The target was an orphan protein from Shewanella, possibly a single domain of it, with this sequence: MLMTPEFATQITRKLMPDEELIAAVLNRPRGIFTCNILSLAEFHYFIQGTRQSLPSVNFSLLEQWLRETIGDRFLADQIAEIEAQDVCFIDKCKLTIPVVESRLLEAYSILELEKQD

The starting binder was a nanobody, numbered sequentially along its chain: QVQLVESGGGLVQAGGSLRLSCAASGSISRNNAMGWYRQAPGKQRELVATISYRGTTNYADSVKGRFTISRDNAKNTVYLQMNSLKPEDTAVYYCRHFEFLKYGADFYWGQGTQVTVSS

Predicted starting complex, target first:
């Protein structure tokens, strides 16, 4: 079933400060820095990490944030399935990236088609 | 800014094949997706297929099994292999480029290339 433009707008919106996902970045060798994530796009950027840093997020909190705050039950269910897998944290992040990316691409594609008219 | 150059359109008989190409240039990150949309006369533009930098693909139901999207990241080029073409596939095909940003996305369209499938 195709995502509605209203739903696409909902899941791509910038959130209010009290709706943030709290996560962290692990920098070698300097330590751990807290990150406040205020949109699905920002999360997609965050979870990719960098050459010098690894993302760190509690997958149960991520699932809850997706389900309750972003409001995307389908994406939350996919994250729950990833969390249940018997793989290391880094592999869970690798599995999460394409799932979130595909969801963003679906939403952006719908919103851009709406603008063309 | 990203510029897109499409090629490969033309006239083909039903059942035939065409391969579209689209090269992206400009300020291109490794955090992008590319794709193809089409617009038939009197109809709204519709999604055909997308592919992310990582290779994750998505297809419209109407083209699944007949069309294949691929990309060459070194050339920032996306391809659409169109097989078993039908008259209903006749449309202007537009290349699309998405740059995923921390706070949203930037979107770019190509000029379009005509694909005409005769019976």
């Amino acid at each position: 079933m195709l995502m509605t433009p209203e739903f696409a707008t909902q899941i791509t919106r910038k959130l209010m400060p009290d709706e943030e996902l709290i996560a962290a970045v692990l920098n070698r060798p300097r330590g751990i820095f807290t990150c406040n994530i205020l949109s699905l796009a920002e999360f997609h950027y965050f979870i990719q990490g960098t050459r010098q840093s690894l993302p760190s997020v509690n997958f149960s909190l991520l699932e809850q944030w997706l389900r309750e705050t972003i409001g995307d039950r389908f994406l939350a269910d996919q994250i729950a399935e990833i969390e249940a897998q018997d793989v290391c944290f880094i592999d869970k992040c690798k599995l999460t990236i394409p799932v979130v990316e595909s969801r963003l691409l679906e939403a952006y594609s719908i919103l851009e088609l709406e603008k063309q008219d | 800014q990203v510029q897109l150059v499409e090629s490969g359109g033309g006239l083909v008989q039903a059942g035939g094949s065409l391969r579209l190409s689209c090269a992206a240039s400009g300020s291109i990150s490794r955090n992008n997706a590319m794709g193809w949309y089409r617009q038939a006369p009197g109809k709204q533009r519709e999604l055909v297929a997308t592919i992310s930098y990582r290779g994750t693909t998505n297809y419209a139901d109407s083209v699944k099994g007949r069309f294949t999207i691929s990309r060459d990241n070194a050339k920032n080029t996306v391809y659409l292999q169109m097989n078993s073409l039908k008259p209903e596939d006749t449309a202007v095909y537009y290349c699309r480029h998405f740059e995923f940003l921390k706070y949203g996305a930037d979107f770019y369209w190509g000029q379009g290339t005509q694909v005409t499938v005769s019976s």

All structures here were computer models, and the binding outcomes were predicted from them rather than measured.

After Phe107 in the binder's CDR3 was changed to Trp, predicted affinity stayed about level with the starting design, our baseline. Phe had rested against the target's Tyr108 and Glu112, while the larger ring kept only Glu112. We stayed with Phe.

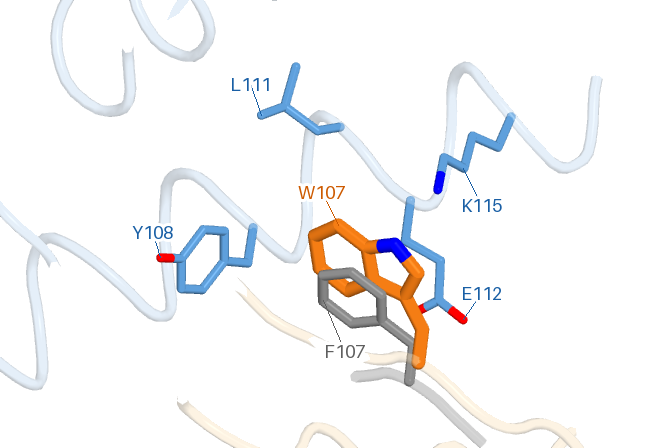
Phe107 to Trp near Tyr108 and Glu112, with the old side chain gray, the new one orange and the target's residues blue. Throughout, dashed lines are the polar contacts of just the one model drawn; a bond that most other predictions lack is treated as absent in the text.

With Asn58 to Leu in CDR2, the modelled hold on the target tightened. Asn had made no lasting contact, but Leu reached the target's Leu2 and Glu106, probably burying nonpolar surface. The binder's Leu47 and Thr56 also settled against the target's Ser109 and Ser102, respectively. This variant became the baseline.

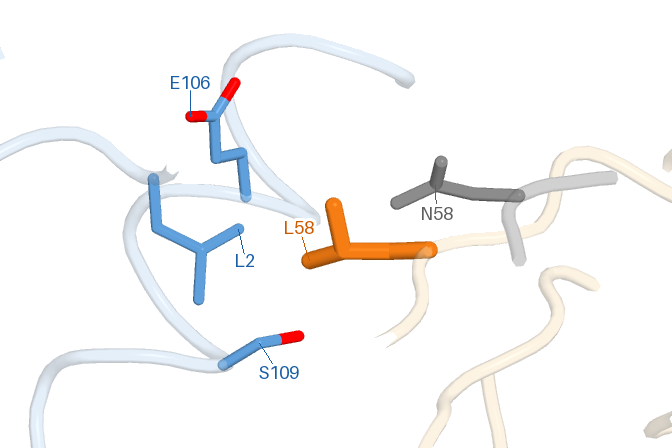
Asn58 to Leu, with the target's Leu2, Glu106 and Ser109.

Lys102 to Arg in CDR3 yielded a binder predicted to grip about as firmly as the baseline. Both residues lay against the target's Tyr45 and made a backbone hydrogen bond with its Glu42. Arg added a salt bridge to Glu42 without evident benefit, so Lys remained.

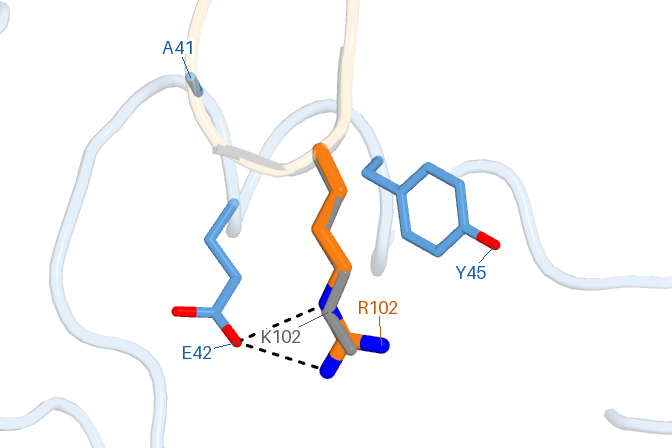
Lys102 to Arg, with the target's Glu42 and Tyr45.

When Leu58 became Phe, expected affinity decreased. Phe touched the same target residues, Leu2 and Glu106, so the contacts did not explain the loss. Perhaps a rigid ring fitted less comfortably than a branched chain.

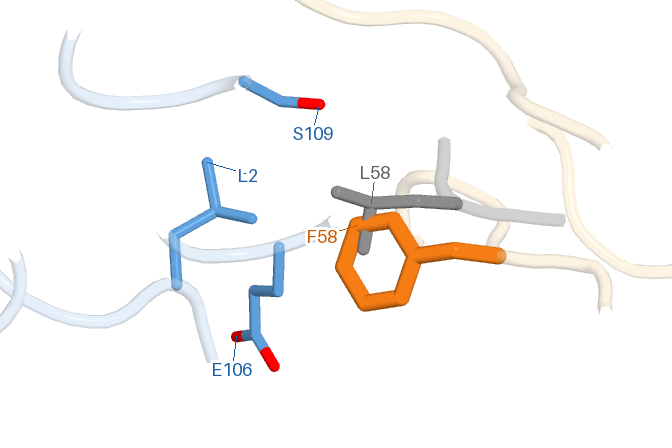
Leu58 to Phe, with the target's Leu2 and Glu106.

After Arg54 to Leu in CDR2, the binder showed a predicted loss in affinity. Arg had leaned on the target's Ile97 and formed a salt bridge with its Glu101. Leu still touched Glu101, but could not pair with its charge and no longer reached Ile97.

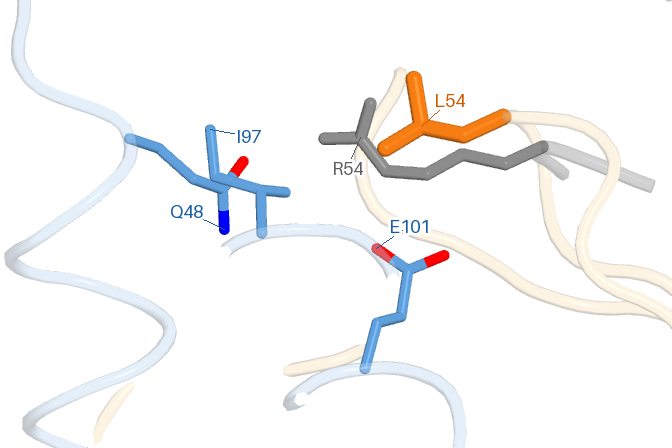
Arg54 to Leu, with the target's Ile97 and Glu101.

With Arg54 to Gly, the computed hold loosened. Without a side chain, the position lost both Ile97 and Glu101 on the target, again suggesting that Arg's reach and charge were useful. The baseline kept Arg.

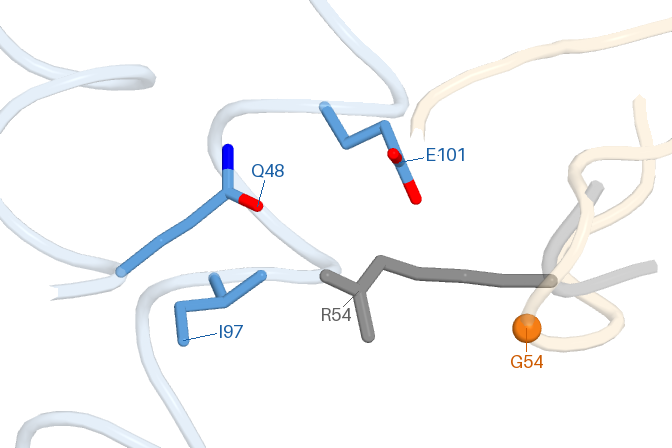
Arg54 to Gly, with the target's Ile97 and Glu101.

Phe98 to Tyr together with Tyr103 to Arg, both in CDR3, gave a weaker predicted grip. Tyr98 kept the target's Tyr108, added Leu105 and hydrogen-bonded to Ser109, while Arg103 gave up a faint contact with Glu42. The binder's Leu58 also slipped off the target's Leu2. Neither substitution could be blamed separately.

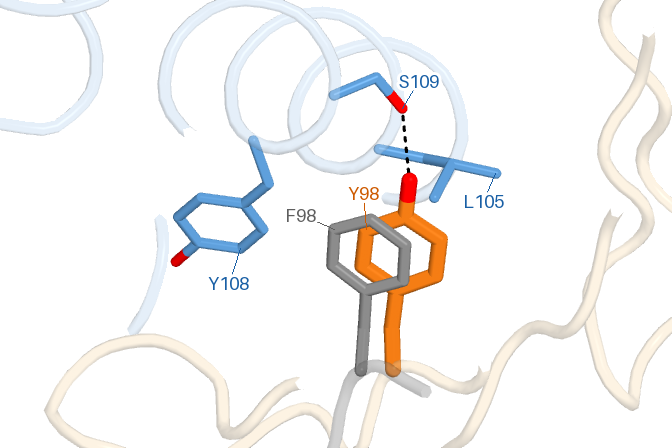
Phe98 to Tyr, with the target's Leu105, Tyr108 and Ser109.

When Arg54 to His was combined with Leu58 to Phe, expected affinity fell sharply. His only brushed the target's Gln48, Ile97 and Glu101, with no salt bridge, while Phe kept Leu's partners. Phe58 alone had cost less, so His probably deepened the loss.

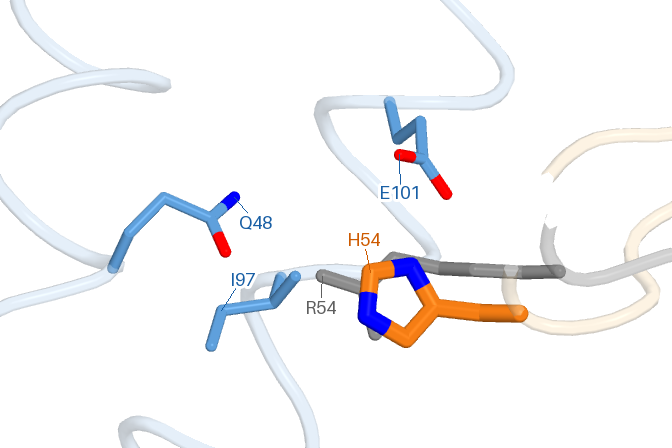
Arg54 to His, with the target's Gln48, Ile97 and Glu101.

After Leu58 to His, predicted affinity dropped below the baseline. The more polar ring held neither Leu2 nor Glu106 of the target, and the binder's Thr56 left the target's Ser102. This patch seemed to prefer an aliphatic partner.

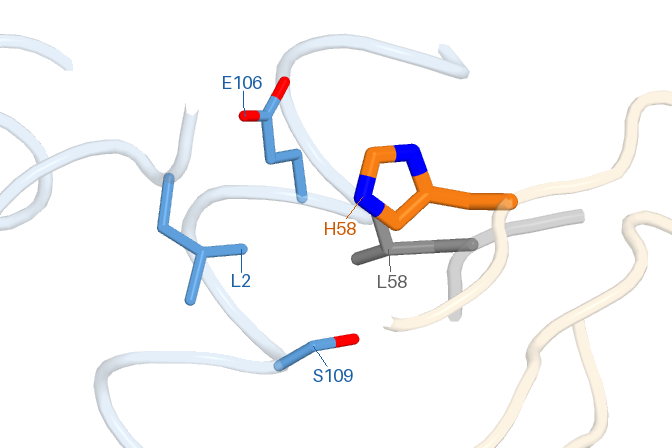
Leu58 to His, with the target's Leu2 and Glu106.

With Arg54 to Lys and, in CDR3, Phe100 to Val, the modelled hold loosened greatly. No reliable binding arrangement emerged, so the new contacts were unknown. Phe100 had nestled among the target's His44, Glu101, Leu105 and Tyr108, a space Val would struggle to fill, although the shorter Lys54 may also have mattered.

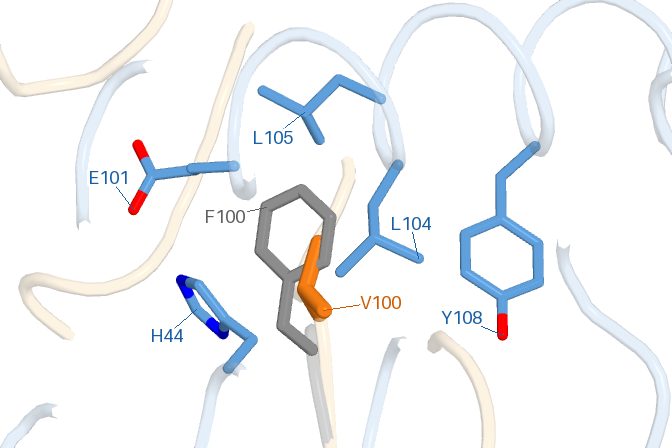
Phe100 to Val, with the target's His44, Glu101, Leu105 and Tyr108.

Leu58 to Glu, paired with Leu101 to Tyr in CDR3, yielded a binder predicted to grip far less firmly. The binder shifted, Glu58 merely grazed the target's Ser102, and Arg54 lost its salt bridge. Tyr101, like Leu before it, hardly met the target's Ala41. Repulsion between Glu58 and the target's Glu106 was a plausible but untested cause.

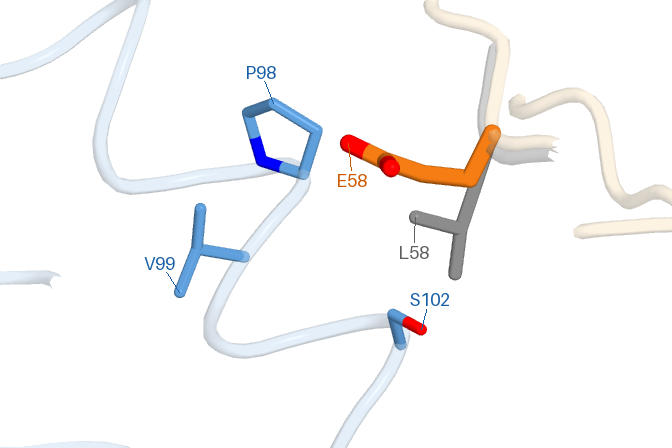
Leu58 to Glu near the target's Pro98, Val99 and Ser102, with the old binder laid onto the new pose.

When Arg96 became His and Phe100 became Arg, both in CDR3, expected affinity decreased steeply. The complex could not be modelled with confidence. Arg96 had only skimmed the target's Glu112 in this baseline, so I suspected the charge replacing the well-packed Phe100, though the pair could not prove it.

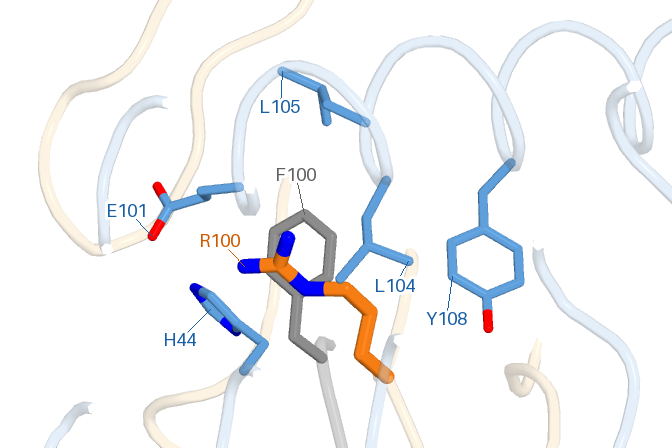
Phe100 to Arg, with the target's His44, Glu101, Leu105 and Tyr108.

After Ala33 to Trp in CDR1, along with Leu58 to His, the binder showed a large predicted loss. Ala had sat against the target's Leu105. Trp added Ser102 and a hydrogen bond to Glu101, but the binder moved and His58 found no stable partner. His58 alone had been milder, suggesting that Trp crowded the interface.

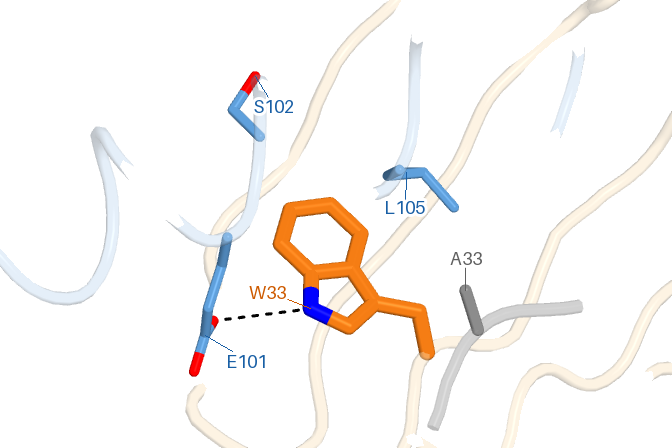
Ala33 to Trp, with the target's Glu101, Ser102 and Leu105.

With Ser52 to Lys in CDR2, the computed hold became much looser. Ser had scarcely touched the target's Glu101 and Leu105, whereas Lys formed a salt bridge with Glu101 and hydrogen bonds to Ser102 and the Pro98 backbone. Yet the binder's Leu47 and Thr56 lost their packing, as though the long chain propped the surfaces apart.

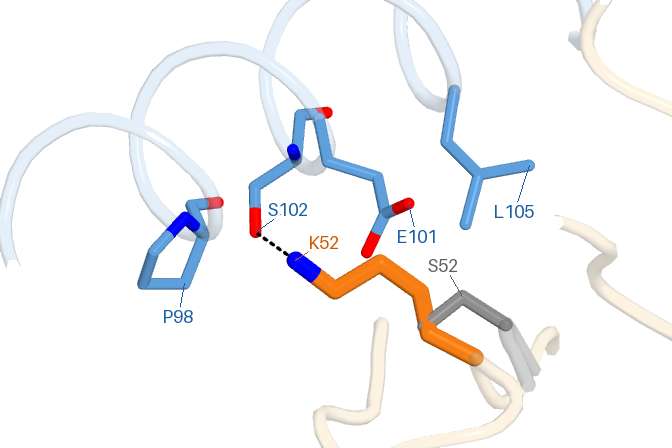
Ser52 to Lys, with the target's Pro98, Glu101, Ser102 and Leu105.

Ser52 to Phe produced a binder with a weaker predicted grip than the baseline. The ring pressed on the target's Glu101 and Leu105, but the binder shifted and Arg54 lost its salt bridge. Bulk seemed unwelcome even without a charge.

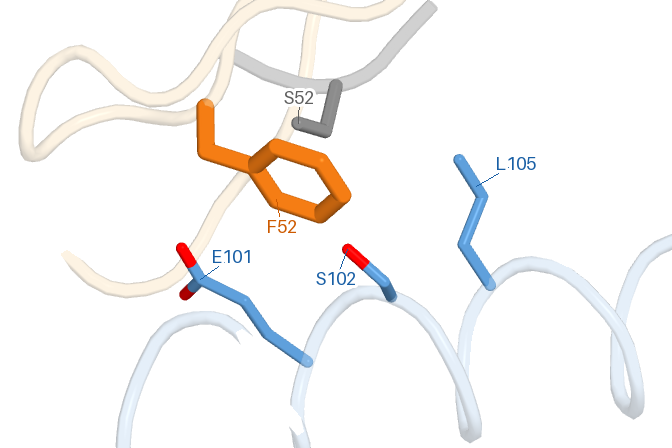
Ser52 to Phe, with the target's Glu101 and Leu105.

When Ser52 became Arg, expected affinity fell a long way. Arg lay against the target's Glu101 without forming a salt bridge, and the binder's Leu47 and Thr56 again came away. Every enlargement here had lost ground, probably for lack of room, so Ser stayed.

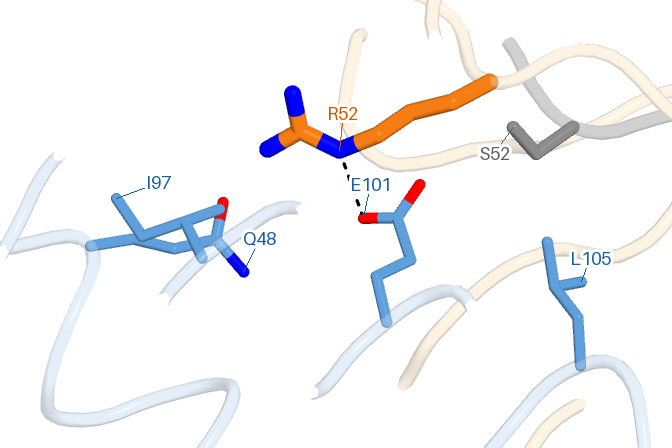
Ser52 to Arg, with the target's Glu101 and Leu105.

After Phe98 to Leu, the binder showed a predicted gain in affinity. Leu kept the target's Tyr108 and released Ser109, while the binder's Tyr103 and Trp109 came to rest on the target's Glu42 and Glu112, respectively. The smaller side chain may have let these residues seat more closely. This became the baseline.

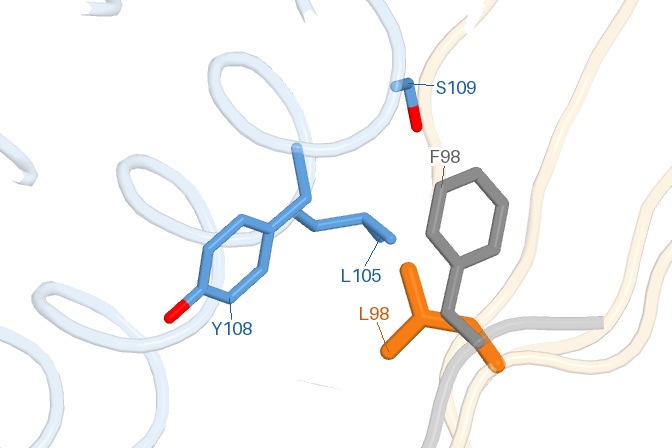
Phe98 to Leu, with the target's Tyr108 and Ser109.

With Arg54 to Val and Thr56 to Ile, both in CDR2, the modelled hold was essentially unchanged. Val gave up Arg's salt bridge to the target's Glu101, hydrogen bond to Gln48 and packing on Ile97. Ile, however, extended Thr's contact with Ser102 to Pro98 and Glu101. A gain may have offset a loss, and the baseline stood.

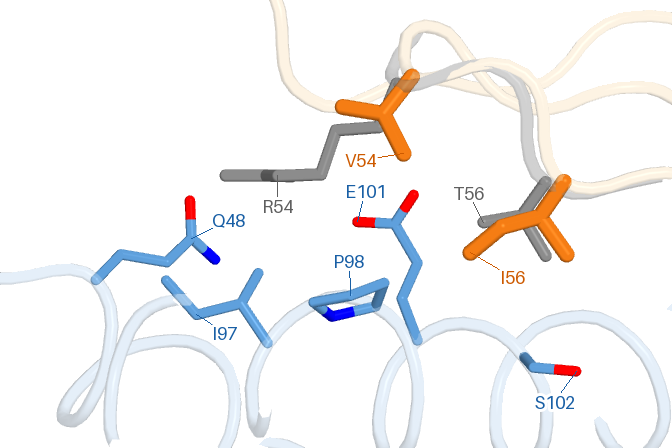
Thr56 to Ile and Arg54 to Val, with the target's Gln48, Ile97, Pro98, Glu101 and Ser102.

Thr56 to Ile with Arg96 to Gly yielded a binder predicted to grip more firmly. Ile covered the target's Pro98 as well as Ser102, while Gly abandoned the salt bridge that Arg96 had made with Glu112 in this baseline. Nonpolar packing on proline was a plausible benefit, but neither substitution was tested alone. Both were carried forward.

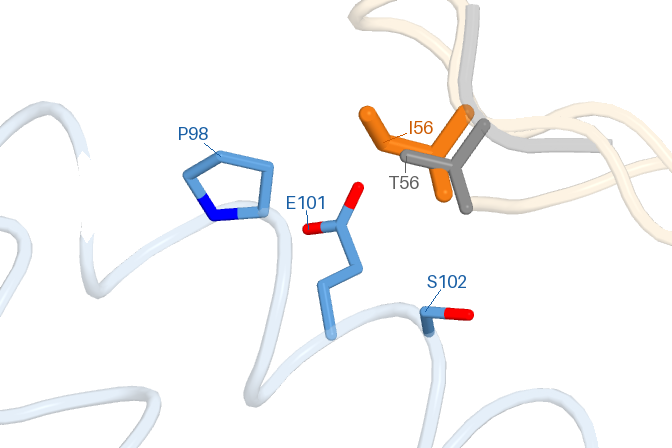
Thr56 to Ile, with the target's Pro98 and Ser102.

That variant was the best overall, with a confidently modelled interface and far better predicted binding than the start. It carried Thr56 to Ile, Asn58 to Leu, Arg96 to Gly and Phe98 to Leu: QVQLVESGGGLVQAGGSLRLSCAASGSISRNNAMGWYRQAPGKQRELVATISYRGITLYADSVKGRFTISRDNAKNTVYLQMNSLKPEDTAVYYCGHLEFLKYGADFYWGQGTQVTVSS

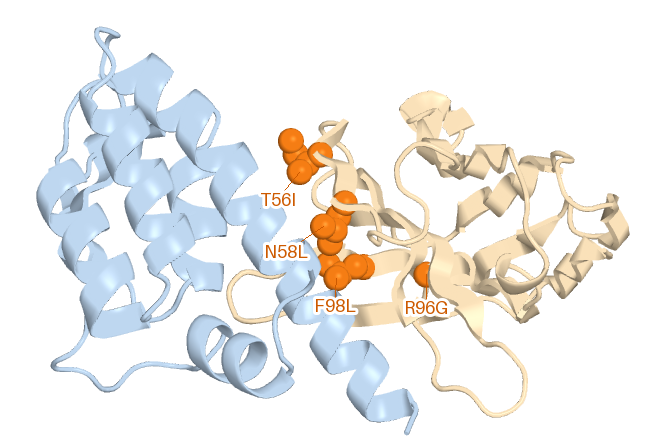
The final complex, with the target pale blue, the binder pale orange and side chains differing from the start as orange spheres.

So what did this target want? The predictions favored close, largely nonpolar packing along its helical face from Ile97 to Gln116. On the binder, that meant Leu58 against the target's Leu2 and Glu106, Leu98 against Tyr108, and probably Ile56 against Pro98. The binder's Phe100 bridged the target's His44 and the surface around Leu105, and looked worth preserving, though it was never replaced alone. Arg54 was the favored partner for the target's Glu101, even if its loss was tolerated alongside Ile56. The binder's framework contributed too, with Tyr37 on the target's Ser109 and Leu113, and Trp109 on Glu112 and Gln116.

The predictions also favored small side chains at binder position 52 and probably 33, and argued against rings, and probably negative charge, at 58. Salt bridges were no guarantee: a new one at binder position 102 brought no predicted gain, one at 52 accompanied a large loss, and the best design did without the one at 96.